# Minibinder variants against TAP46

The target was the PP2A regulatory subunit TAP46, from Mesangiospermae.

Target sequence: MEDMPLPALFEQAQKIHRTATESGDVDQEVVRKGCKALEKCDEMISKLGLFSTNETKEDISTTNLKYLLVPYYLGELTEKVAQEDRIQILKTSQAKLKVKHIQ

Starting binder sequence: SLMNQQQIEDLLDEVATIVRLAAKGFIRYLVRKEGIDLSNPAQREEAKEKIKAQFARMYEAVVKQFPDQPEFIKQLKVLMAELREEALEMVN

All structures and binding outcomes here were predicted by computer, and none was measured at the bench.

## The helix 2 face and the polar end of helix 1

Trial 1 made the change A61K in binder helix 2, which was predicted to leave the binder less able to bind. A61 had only grazed target L68, whereas the lysine lay against target F51 and L68. Binder K64 and F66 also gained contacts, but binder Q65 lost its hydrogen bond to the backbone of target N64. That loss, or a positive charge among nonpolar residues, may have outweighed the added packing.

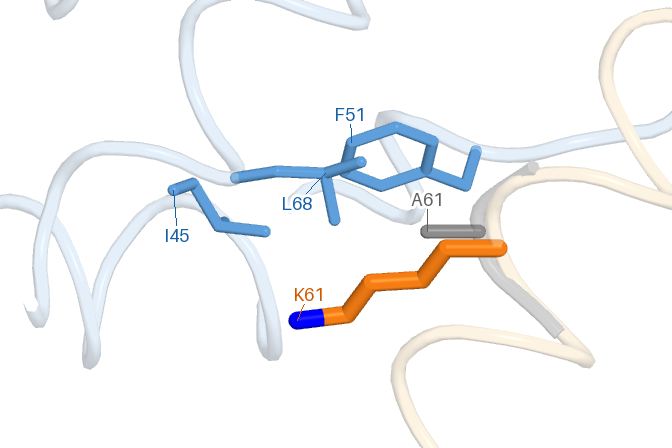
Binder change A61K near target I45, F51 and L68, with the old side chain in gray, the new one in orange and target residues in blue. Each close-up shows one of several predicted models, with close polar atoms joined by dashes; the text follows the consensus of the predictions, so the two can differ.

Trial 2 paired V62F in helix 2 with F66T in the following loop, and was classified as strongly affinity-reducing in the prediction. Binder V62 had rested on target L65, which binder F66 brushed. The variant could not be placed reliably, so crowding at 62 and loss of the ring at 66 both remained possible causes.

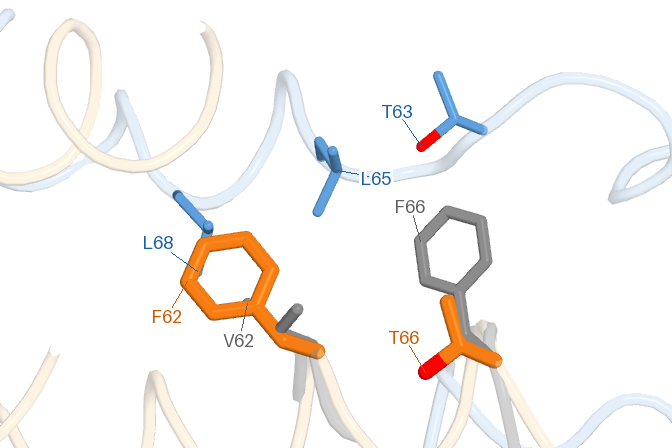
V62F and F66T, laid onto the earlier design's pose, with target T63, L65 and L68.

Trial 3 made Y29F and R32D in helix 1, and the modelled interaction lost strength against the running best. Binder Y29 had hydrogen-bonded to target E39, and binder R32 had formed a salt bridge with target E79. The new pose was uncertain, but phenylalanine lacks the hydroxyl for that bond, and aspartate could repel the glutamate.

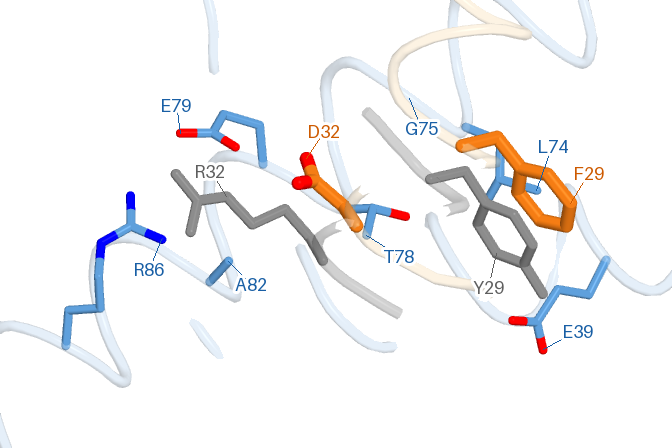
Y29F and R32D among target E39, L74, T78, E79 and R86.

In trial 4, introducing V62Y with F66T lowered the binder's predicted affinity. No dependable pose showed what became of the contacts with target L65. Like trial 2, this variant put a ring in place of a compact valine, but the shared F66T change meant that neither trial isolated position 62.

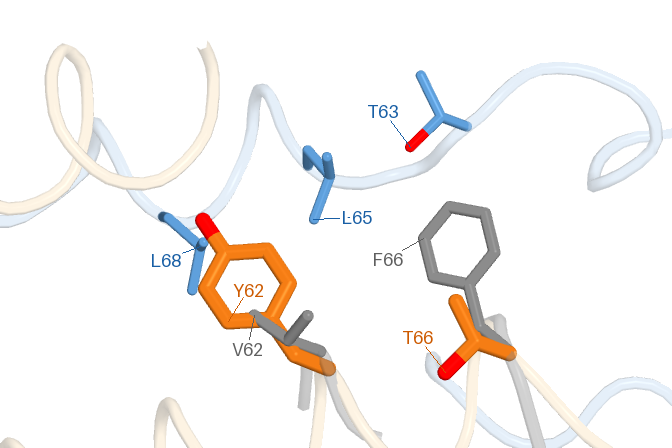
V62Y and F66T, overlaid on the earlier design's pose, beside target T63, L65 and L68.

## Helix 1 and its neighbors along target L65 to E79

Trial 5 tested L21D in helix 1, which was expected to leave the binder far less able to bind. Binder L21 had nestled against target L69 and Y72. Although the variant's placement was unresolved, a short, charged side chain would probably cover that hydrophobic patch poorly and be costly to remove from water.

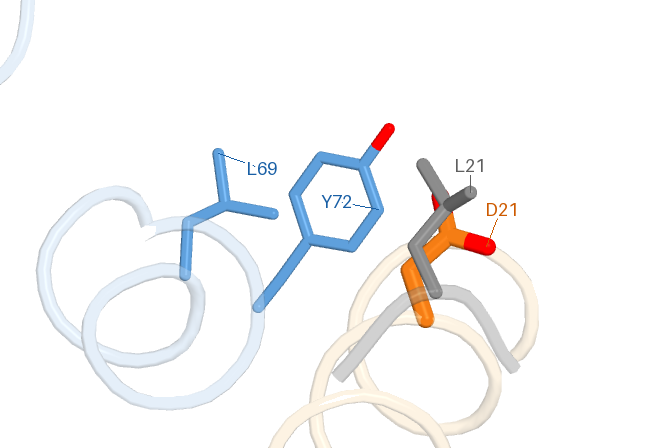
L21D facing target L69 and Y72.

Trial 6 combined E14D and L21Y in helix 1, and its predicted class was strongly affinity-reducing. Binder E14 had made only glancing contact with target L65, which made the replacement of the more closely packed leucine the likelier cause. With two changes and no trustworthy pose, this remained an inference.

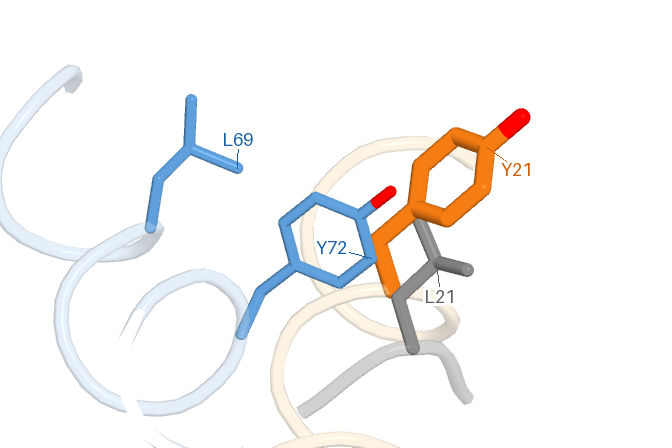
L21Y beside target L69 and Y72.

Trial 7 made R28H and K33T in helix 1, and the computed interaction lost much of its strength against the running best. Binder R28 had formed a salt bridge with target E76, and binder K33 with target E39. The new contacts could not be established, but these shorter, largely uncharged replacements seemed poorly suited to pairing with the glutamates.

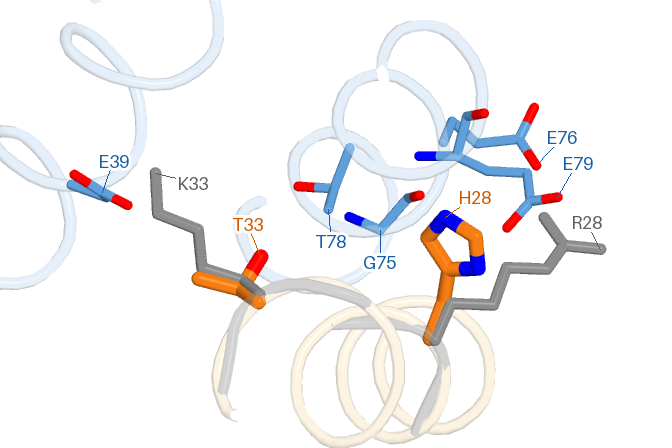
R28H and K33T, laid onto the earlier design's pose, with target E39, G75, E76 and E79.

In trial 8, introducing L21K along with Q65E in helix 2 lowered the modelled affinity. The lysine still lay on target L69 and Y72, as its long hydrocarbon stem allows, but brought a charge to that patch. Binder Q65 had hydrogen-bonded to the backbone of target N64; the glutamate also bonded to that residue and added packing on target L65. Since the contacts largely survived, the new charges were a plausible cost.

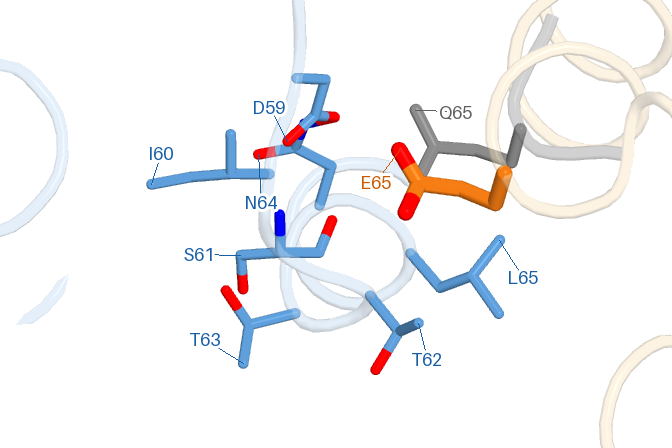
Q65E alongside the target stretch from D59 to L65.

Trial 9 joined L21K to A61L, and the pair was predicted to leave the binder less able to bind. No reliable pose showed whether the new leucine met target L68 more closely than alanine had. Both lysine variants at binder position 21 had now fallen short, suggesting that charge was unwelcome there, although each carried a second change.

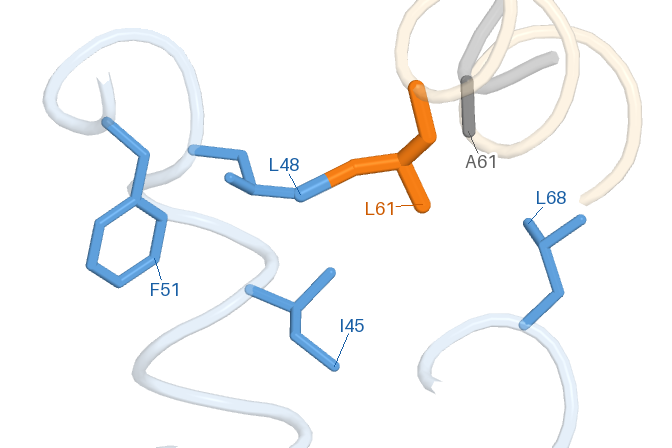
A61L near target I45, L48, F51 and L68.

Trial 10 made I18L in helix 1, classified by the prediction as strongly affinity-enhancing. Binder I18 had sat against target L68 and L69; leucine kept both and reached target L65, while binder F66 gained packing on target I60. Leucine is the same size as isoleucine but branches farther from the backbone, which may have fitted this leucine cluster better, and it also tends to favor a helix. I18L was carried forward.

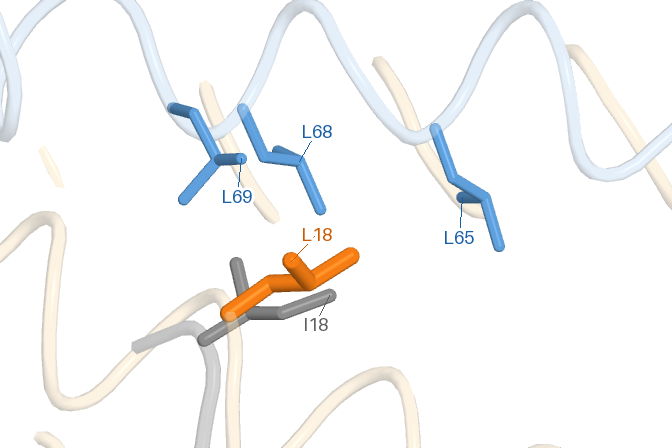
I18L against target L65, L68 and L69.

Trial 11 made R32N in helix 1 and R57K in helix 2, and the modelled interaction gained strength over the running best. Binder R32 had paired with target E79 but also sat near the positive target R86. Asparagine rested on target A82 instead, plausibly easing that repulsion, while binder R28 took up a salt bridge with target E79 and binder Y29 met target T78. Binder K57 lightly touched target D42 and S46, where arginine had held no steady contact. Their contributions were not separated, and both changes were kept.

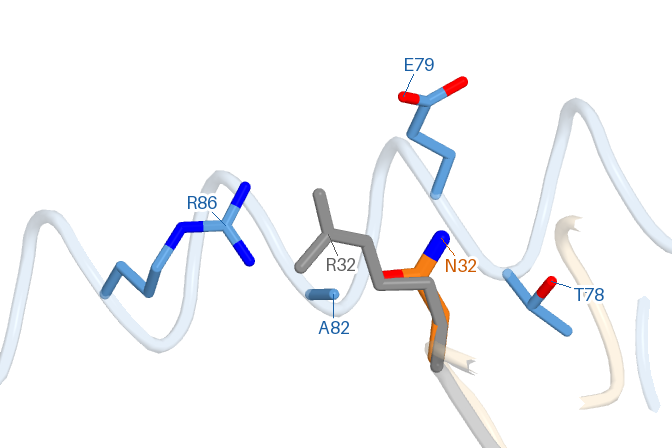
R32N with target T78, E79, A82 and R86.

In trial 12, introducing A22I into helix 1 sharply lowered the predicted affinity. The methyl group of binder A22 had fitted against target P71. The variant had no dependable pose, but a bulkier, branched side chain may have held the helix away from the proline.

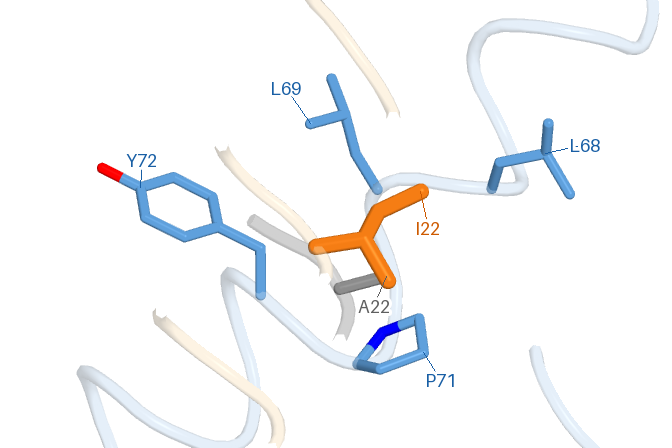
A22I near target L68, L69, P71 and Y72.

Trial 13 placed V15F and G25F in helix 1, which was expected to leave the binder far less able to bind. Binder V15 had skimmed target L65, and binder G25 had lain just within reach of target P71, Y72 and G75. Glycine can allow helices to approach closely, so its sparse contacts need not have meant room for a ring. The new arrangement was uncertain, and either phenylalanine could have been responsible.

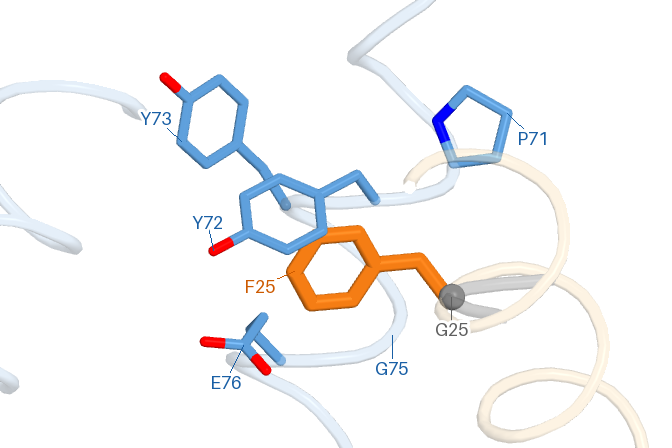
G25F, overlaid on the earlier design's pose, with target P71, Y72, G75 and E76.

## Both helices and the rim around target F51

Trial 14 combined R28K in helix 1 with A61F in helix 2, and its computed class was affinity-enhancing. The lysine preserved the salt bridges to target E76 and E79 and also leaned on the latter. Binder A61 had no lasting contact in the running best, whereas phenylalanine spread across target I45, F51, N64 and L68. Binder V15 also settled onto target L65, and binder Q65 gained a hydrogen bond to target N64. Covering this mostly nonpolar patch with a ring was a plausible explanation, though A61F was not tested alone. Both changes were carried forward.

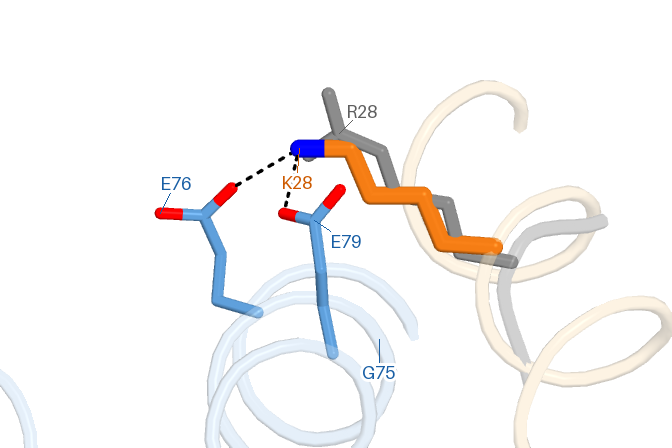
R28K beside target G75, E76 and E79.

Trial 15 made L21W and F61E, and the predicted interaction roughly kept the strength of the running best. Tryptophan retained the contacts with target L69 and Y72, while glutamate kept only target I45 from the phenylalanine's patch. Binder F66 also lost its packing on target I60 and T62. The contacts did not explain the even outcome, though the larger ring at 21 might have offset the losses. Neither change was kept.

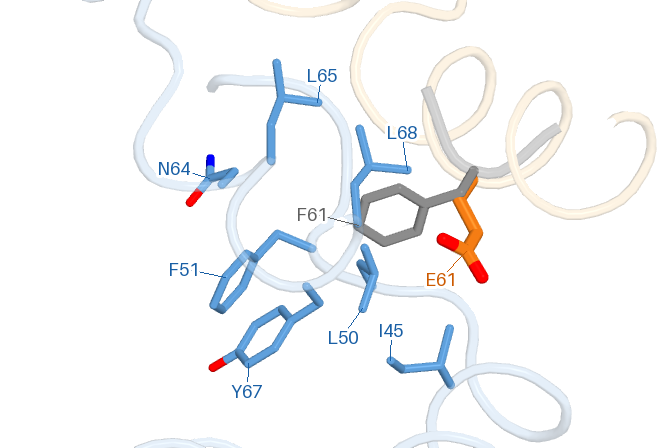
F61E among target I45, F51, N64 and L68.

In trial 16, introducing K64G and Q65E into helix 2 left the modelled affinity about the same. Binder K64 had only brushed target G49, and glycine was similarly marginal at target S52. Binder E65 hydrogen-bonded to target N64, as glutamine had, although neither it nor binder F61 now packed against target F51. The surviving bond may have helped make the exchange tolerable. The running best stood.

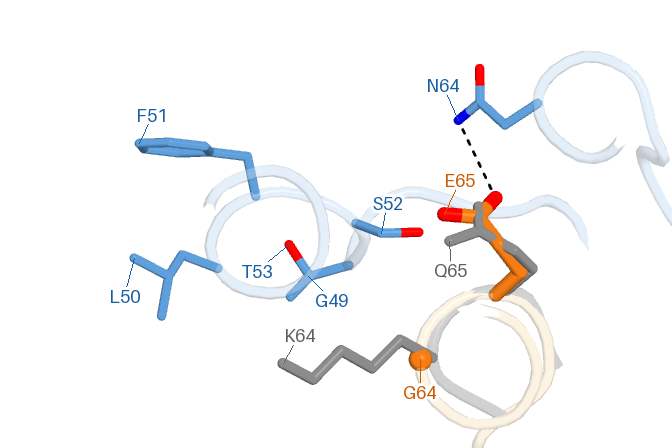
K64G and Q65E near the target loop from G49 to T53 and target N64.

Trial 17 tested K64L alone, which was predicted to leave the binder about as able to bind. Like lysine, leucine scarcely reached target G49, suggesting that this rim position contributed little. Binder F61 again lost its contact with target F51 without evident cost. The change was not adopted.

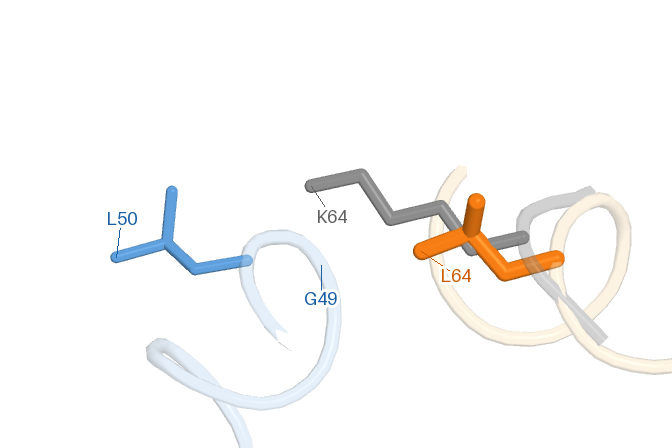
K64L next to target G49 and L50.

Trial 18 made V62L in helix 2, classified as about affinity-neutral in the prediction. Leucine lay against target L68, just as valine did in the running best, while binder F61 slipped off target F51. The site apparently accepted a slightly larger aliphatic side chain without rewarding it, and valine was retained.

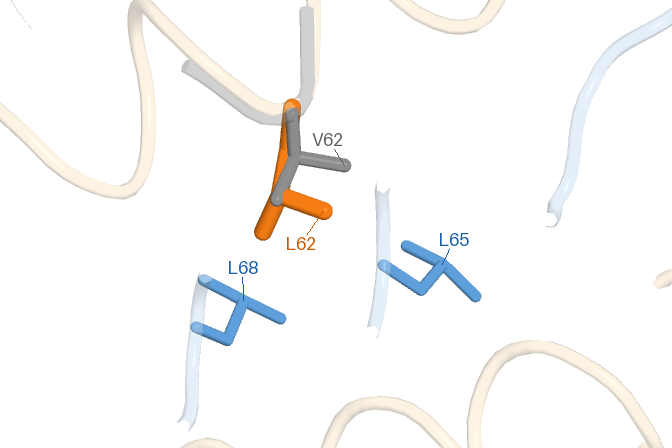
V62L with target L65 and L68.

Trial 19 paired F26W in helix 1 with K64Y, and the computed interaction stayed near the strength of the running best. Tryptophan pressed on target P71, which phenylalanine had only grazed. Tyrosine reached beyond the lysine's faint contact, packing on target L48, F51 and T53 and hydrogen-bonding to the L48 backbone. Binder Q54 and K57 gained hydrogen bonds to target D42, but binder M3 and F66 lost packing on target I60 and T62, respectively. Gains and losses may have cancelled, and neither change was kept.

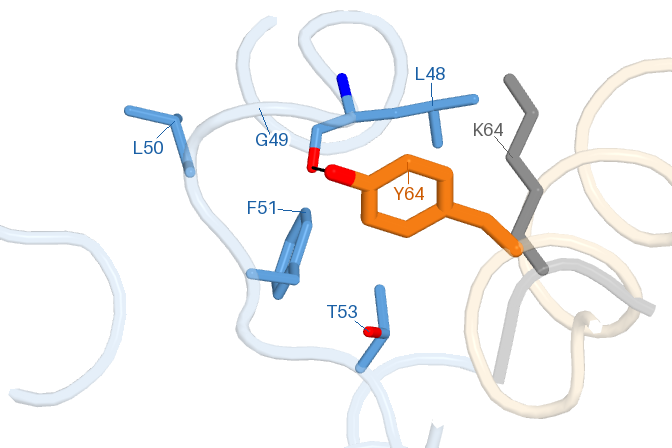
K64Y beside target L48, G49, F51 and T53.

## The interface as a whole

The overall best was the trial 14 design, carrying I18L, R28K, R32N, R57K and A61F. It was predicted to bind far better than the start, and its interface was modelled with confidence.

Final binder sequence: SLMNQQQIEDLLDEVATLVRLAAKGFIKYLVNKEGIDLSNPAQREEAKEKIKAQFAKMYEFVVKQFPDQPEFIKQLKVLMAELREEALEMVN

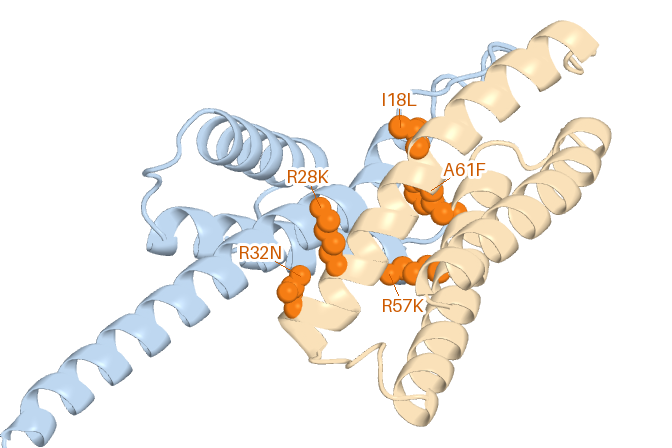
The whole final complex, with the target in pale blue, the binder in pale orange and the side chains that differ from the start as orange spheres.

The predictions favored a closely fitted hydrophobic center over target L65, L68, L69 and Y72. Leucine at binder position 18 gave the clearest single gain, with binder V15, L21, M58 and an aliphatic residue at 62 completing that surface. Binder F61 extended it toward target I45 and F51, though the even result with L21W and F61E suggested that this ring was not indispensable. Binder F66 covered the target loop from I60 to T62.

Around that center, the predictions favored positive residues at binder positions 28, 33 and 57, facing target E76 and E79, E39, and D42, respectively. The best design also had neutral asparagine at binder position 32, where arginine had approached target R86, along with binder Y29 over target L74 and T78 and a hydrogen bond from binder Q65 to target N64. Binder position 64 accepted very different side chains.

The predictions argued against charge at binder position 21, isoleucine in place of the small A22, and lysine at 61. Paired changes also cautioned, less specifically, against tyrosine at 21, rings at 15, 25 or 62, threonine at 66, aspartate at 32, and removing the positive charges at 28 and 33. Extra contacts alone did not ensure stronger predicted binding, which seemed to depend more on matching shape and charge to each patch of the target.